# Designing a minibinder against a pentapeptide repeat protein

An arginine stands out among the aspartates, serines and tyrosines in the surface loops of the target, a pentapeptide repeat-containing protein from the uncultured marine crenarchaeote HF4000_APKG2O16. The starting design is a helical minibinder of 94 residues. Every structure here, like every gain, loss and neutral effect, is computed rather than measured.

Target sequence: MDKERFPDNYAVKKQKADLSGADLSGADLSGADLRGANLTNADLSGANLSGANLSNASLTRADLSNVSLTRADLSGANLFRANLRRANLYYADLTEANLTEANLNNTDLTDADLTDADLTKANLTYAKGLDQH

Starting binder sequence: SEEEELEEAKEEIKELIEEFAKKGKPTKEDLEKEAEEVKKILKKAKSKKALKKIYRLFMLAISKALKKIKDPEEKEAVEAVTKLAAKAYKELRQ

Structure prediction before any mutation:
Amino acid sequence: MDKERFPDNYAVKKQKADLSGADLSGADLSGADLRGANLTNADLSGANLSGANLSNASLTRADLSNVSLTRADLSGANLFRANLRRANLYYADLTEANLTEANLNNTDLTDADLTDADLTKANLTYAKGLDQH
Amino acid sequence: SEEEELEEAKEEIKELIEEFAKKGKPTKEDLEKEAEEVKKILKKAKSKKALKKIYRLFMLAISKALKKIKDPEEKEAVEAVTKLAAKAYKELRQ
């Protein structure tokens, strides 16, 4: 666990932060300002990112399993091969997001905005809310 | 300035949500009044870019409030603001 890099939520709330490979599992990042952050390969499993701003963040290959992203802003985010299994994306903004090859198994996408998102080769098995698109 | 407008909206949104949560389970009339207040705040936006930013401030404030609230009826009230803000945003961005 990489707690010395992230002693409190203030360090994680910085726009364009470099958090690649960070262990943020279970962290309370609700409302964090992570615009443009580098979260490539980060472990965010089980974290609370409700209402967070992750617009244009890199989340390539991040573990976002079981995460709450309700009402989060992921517009333009790069989620290539991200693990979003069982994530809650209720009312999330995913406009223009790259979800290519992402695992969205058992996600809740109810009322998420997927306009112009790229879902090529994403695993959408048991995802909720896709029929609204 | 845009930053001053957003900061004013942020405070208005926080107060609106806090007062609405105190009502507990909202009536239909409570929801109609809240919908008008939500729309009023969003209408202060002078551009589509500002409109989206104010909408995102609602989503942030709702998420912060839900983290702190324990009472299920107050939670229900604050969750309803999600739907009201989303509906108003969709109407105004057209």

Each variant is made from, and compared with, the working design, meaning the best one so far. Mutations are always in the binder.

## 1. R56W

R56W, in helix 3, is expected to hurt. It trades a flexible, positive side chain for a bulky aromatic one. Neither the starting design nor the variant can be placed reliably on the target, so contacts cannot explain the loss.

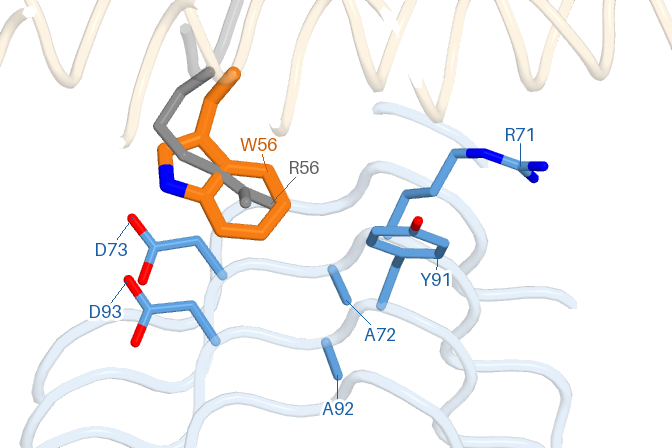
R56W near target R71, D73, Y91 and D93, with the old side chain in gray, the new one in orange and target residues in blue. These views use one predicted model apiece and draw its polar contacts as dashes; the discussion ignores those that don't recur across predictions.

## 2. I62D/E79L

I62D/E79L scores below the starting design. Helix 3 gains an acid in place of a hydrophobic residue, and helix 4 undergoes the reverse. The binding mode stays uncertain, and the effects of the two mutations cannot be separated.

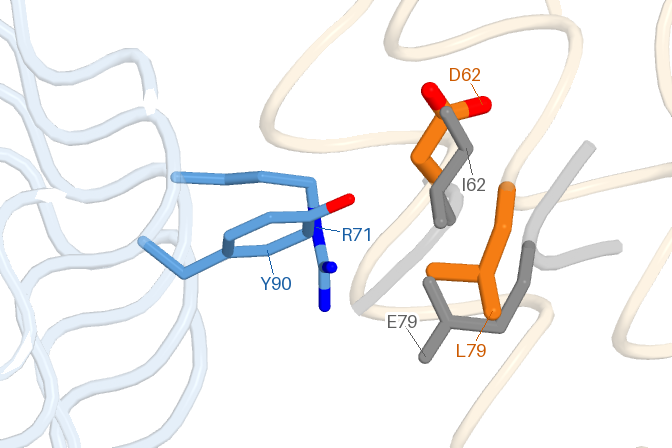
I62D/E79L, shown with target R71 and Y90.

## 3. S63T

With S63T, predicted binding is improved, and this variant becomes the working design. The binder now has a well-defined position, in which T63 on helix 3 rests against target S50 and G51 and hydrogen-bonds to target R71. Threonine keeps serine's hydroxyl and adds a methyl group, which plausibly fills space over these small target residues.

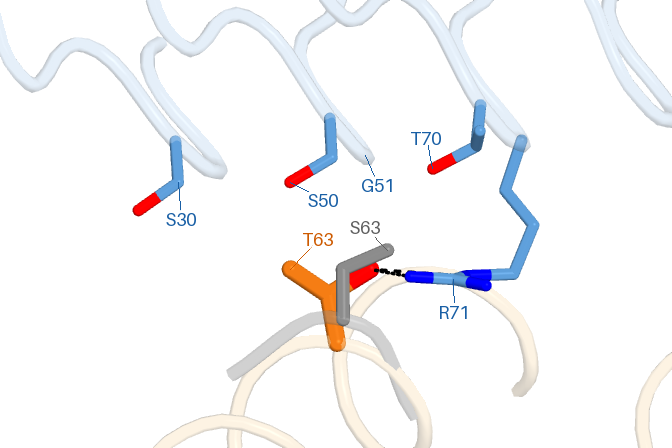
S63T beside target S30, S50, G51 and R71.

## 4. R93E

R93E, in helix 4, is computed to be unfavorable. Binder R93 forms a salt bridge with target D113, whereas the glutamate variant has no dependable placement. Losing that ion pair is the likely cause, and an acid facing D113 may also be repelled.

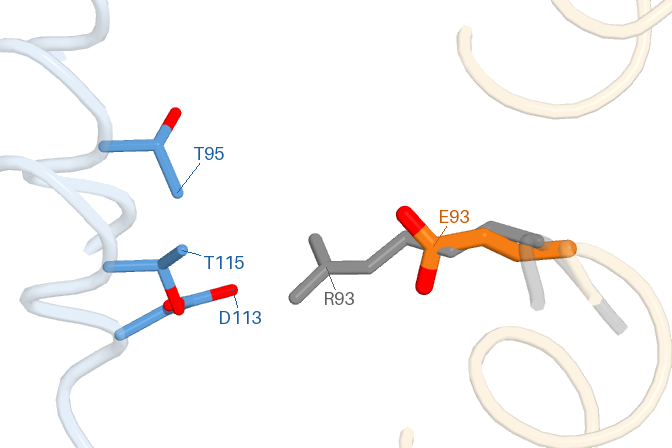
R93E with target T95, D113 and T115.

## 5. T82A

T82A brings a predicted loss. On helix 4, T82 lies against target R71 and Y91, and with alanine the docking becomes uncertain. The smaller side chain probably leaves a gap at this patch.

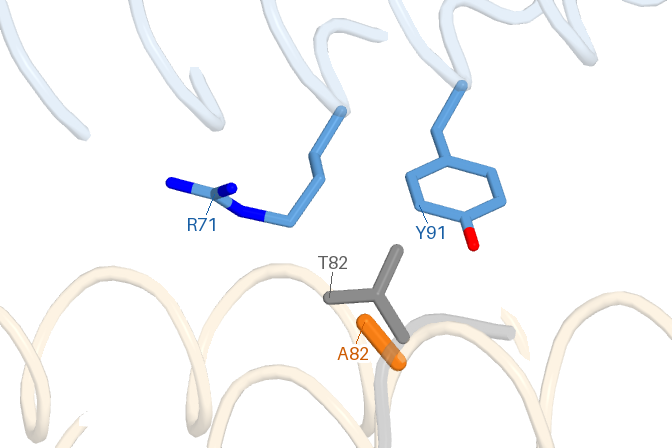
T82A next to target R71 and Y91.

## 6. K53E

K53E is expected to help and is carried forward. Neither lysine nor glutamate at this helix 3 position holds a lasting contact with the target at this stage. Nearby, binder R56 gains packing against target N53 and gives up a hydrogen bond to the backbone of target R71. The benefit may come from this rearrangement or from the altered local charge, but the contacts do not settle it.

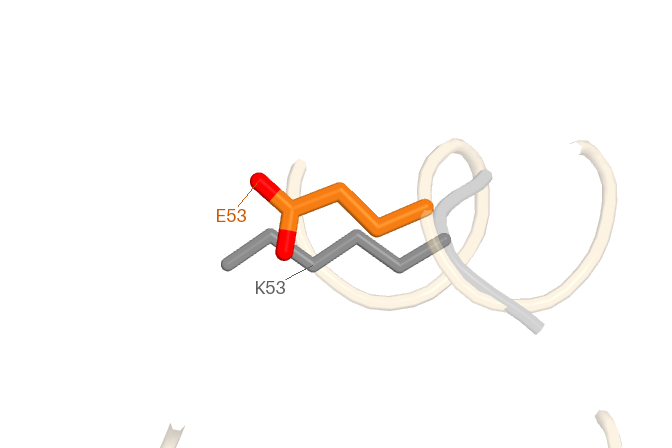
K53E, with no target residue close enough to be drawn.

## 7. R56V/L66M

R56V/L66M scores far below the working design. Beforehand, binder R56 leans on target N53 and D73, although it is close to the like charge of target R35, and binder L66 only grazes target R71. After these helix 3 mutations, no clear binding mode remains. Valine's short reach and poor helix propensity are plausible causes, but neither mutation is tested alone.

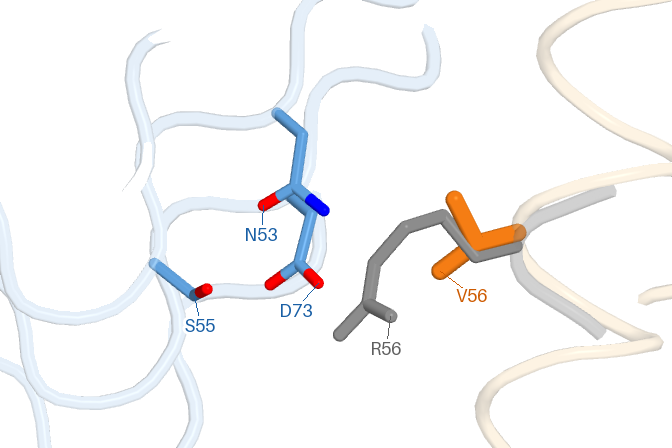
R56V near target N53, S55 and D73.

## 8. L60K

Predicted binding is reduced by L60K. Leucine and lysine both sit against target G31 from helix 3, so the contact itself survives. Glycine exposes the target's backbone to close approach, and a nonpolar side chain may cover it better than one whose charge needs water or a partner.

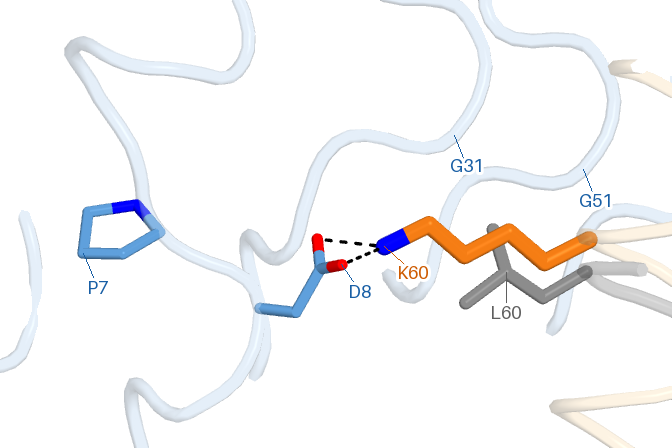
L60K with target P7, D8, G31 and G51.

## 9. K28E

K28E leaves predicted binding essentially unchanged and is not kept. The position is on helix 2, where neither side chain engages the target consistently, which probably explains why a charge reversal matters so little.

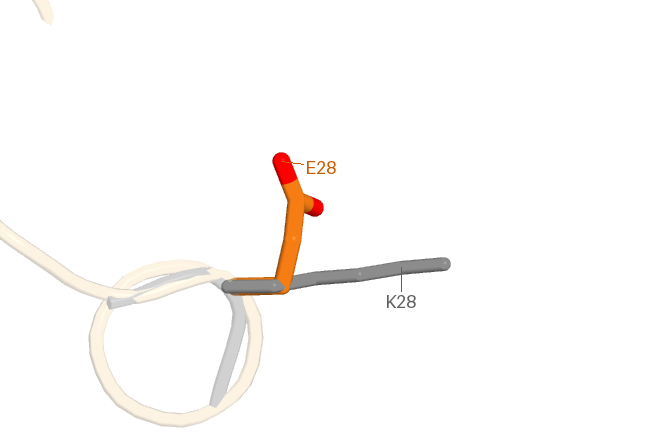
K28E, with no target residue near enough to appear.

## 10. R93N

R93N produces a large predicted loss. The salt bridge to target D113 disappears, and asparagine finds no lasting partner. The binder also shifts on the target, and its R56 comes away from target N53. Since a neutral residue hurts here as well as an acidic one, the long, positive arginine appears to help hold the whole binder in register.

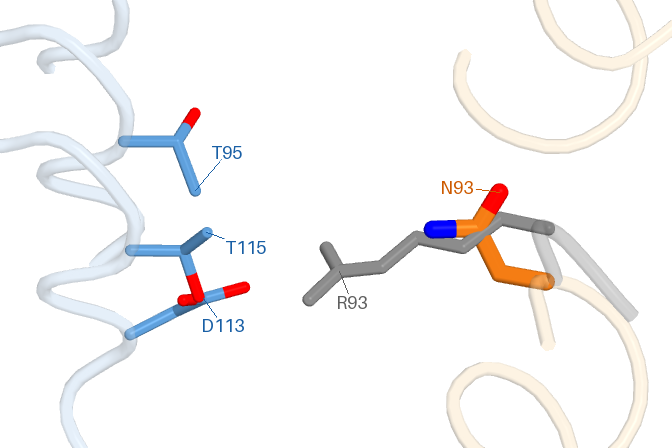
R93N beside target T95, D113 and T115.

## 11. K49E/M59Q

K49E/M59Q, both in helix 3, is computed to be unfavorable. Position 49 has no persistent target contact before or after, while glutamine at 59 meets target R71 just as methionine does. A polar amide may suit the hydrocarbon stem of that arginine less well, though the charge reversal at 49 could also contribute.

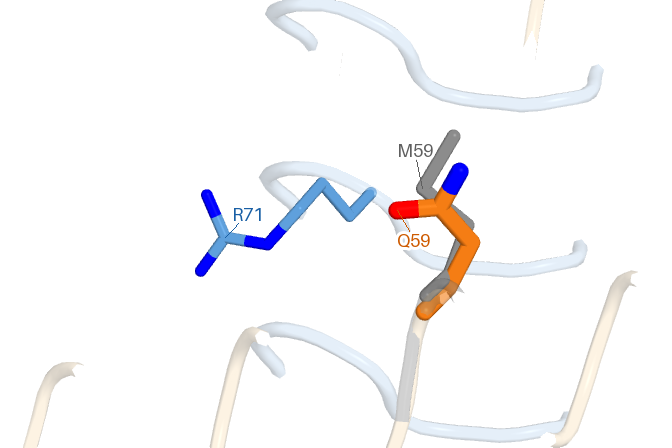
M59Q alongside target R71.

## 12. M59K/R93H

M59K/R93H is expected to hurt badly. In the working design, M59 packs against target R71 and R93 pairs with target D113, but the variant cannot be docked with confidence. Lysine would bring a positive charge up to R71, and histidine is shorter than arginine and mostly uncharged. Both concerns fit the earlier variants at these positions, although each mutation's share is unknown.

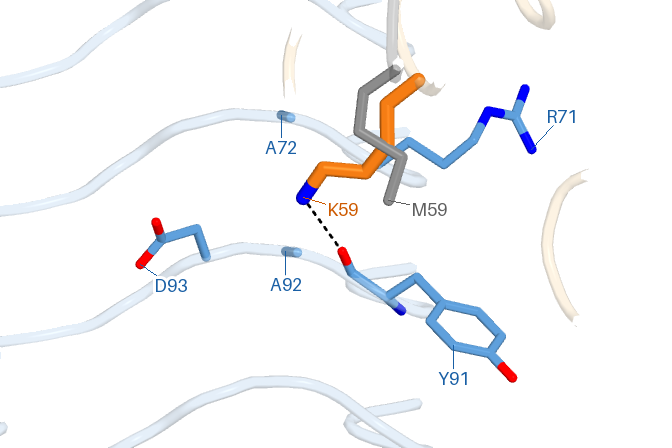
M59K with target R71, Y91 and D93.

## 13. K52I

With K52I, predicted binding is sharply reduced. From helix 3, K52 forms salt bridges with target D73 and D93 and a hydrogen bond with target S75. Isoleucine can make none of these, and the variant's placement becomes unreliable. This acidic, polar patch seems to need a positive group on a long side chain.

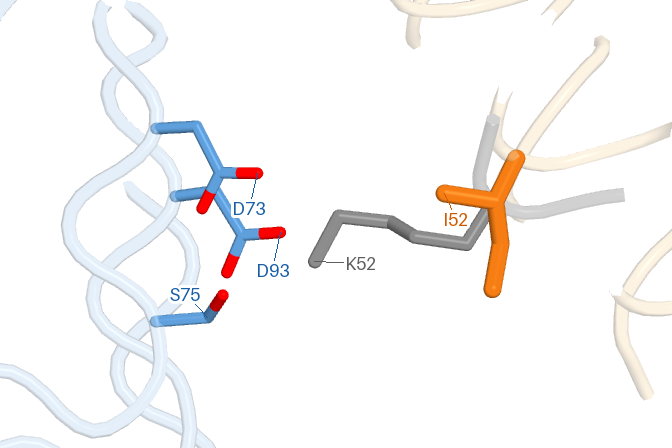
K52I near target D73, S75 and D93.

## 14. K64I

K64I scores about level with the working design, which stays as it is. K64, on helix 3, only brushes target R5, and isoleucine makes no sustained contact. That glancing interaction appears to contribute little.

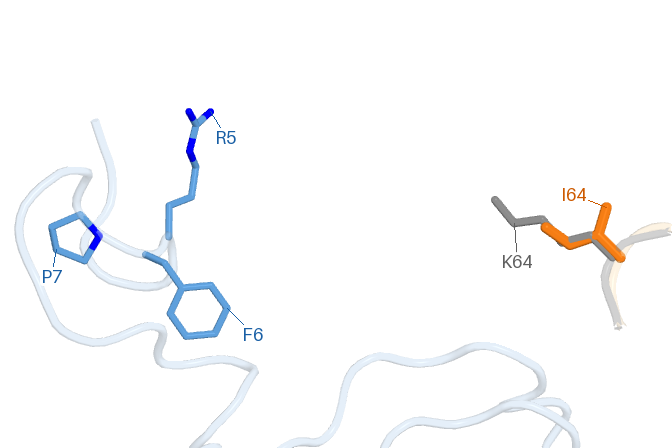
K64I with target R5, F6 and P7.

## 15. K64E

K64E gives a predicted loss. Glutamate might seem a natural partner for target R5, but no stable pairing forms. Isoleucine gives up the same light contact without penalty, so the contacts do not explain this result. A longer-range effect of the negative charge is one possibility.

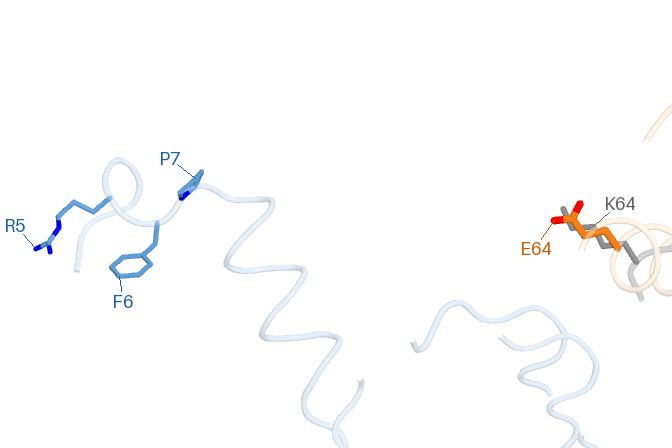
K64E with target R5, F6 and P7.

## 16. Y55K/R56W

Y55K/R56W gives a predicted gain and becomes the working design. On helix 3, Y55 has no regular partner, whereas K55 forms a salt bridge with target D93. W56 lies against target D33 and N53 and hydrogen-bonds to the backbone of target G51. It replaces an arginine that packed against target N53 and D73 but put positive charge near target R35. Elsewhere, binder K52 loses its salt bridge to target D93, and binder T63 its packing on target G51.

K55 thus seems to take over D93, while tryptophan offers a broad surface without charge repulsion. Yet R56W alone scores below the starting design in variant 1. Its value may depend on K55, E53 or T63, or the gain may come from Y55K, so the credit stays with the pair.

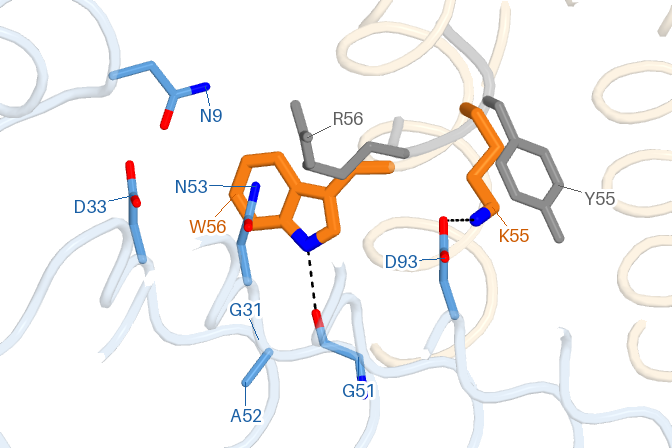
Y55K/R56W among target G31, D33, G51, N53 and D93.

## The final design

The best design is variant 16, which carries K53E/Y55K/R56W/S63T. It scores far above the starting design, and its interface is predicted with confidence.

Final binder sequence: SEEEELEEAKEEIKELIEEFAKKGKPTKEDLEKEAEEVKKILKKAKSKKALKEIKWLFMLAITKALKKIKDPEEKEAVEAVTKLAAKAYKELRQ

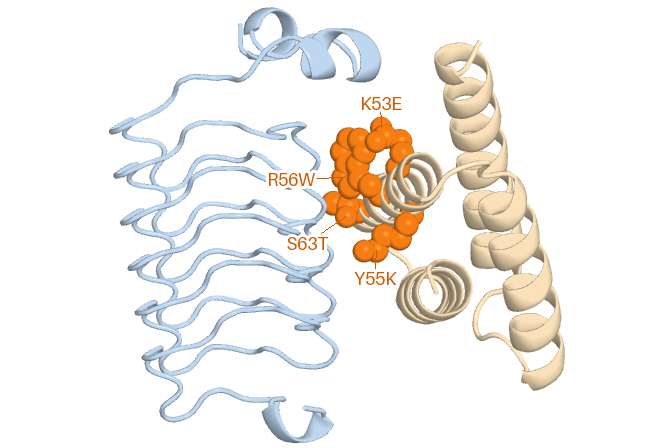
The whole final complex, with the target in pale blue, the binder in pale orange and the side chains that differ from the start as orange spheres.

## What this target wants from a binder

The predictions favor a binder that surrounds target R71 using helices 3 and 4. Binder M59, I62 and T82 pack against it, T63 hydrogen-bonds to it, and E79 supplies a salt bridge. Next to this cluster, binder T82, K83 and A86 cover target Y91.

They also favor long, positive side chains opposite the target's aspartates: binder K52 with D73, K55 with D93, K67 with D28 and R93 with D113. K52 and R93 have the strongest support from single mutations. Opposite target R35 an acid fits instead, and binder E53 forms a salt bridge there in the final model.

Over the target's glycine-containing loops, uncharged packing is preferred: leucine at binder position 60, threonine at 63 and, in the final combination, tryptophan at 56.

The predictions argue against removing the positive charge at binder positions 52 or 93, shrinking T82, or placing lysine at 60 or glutamate at 64. Polar or positive replacements for M59 and valine at 56 also look unfavorable, though that evidence comes only from paired mutations.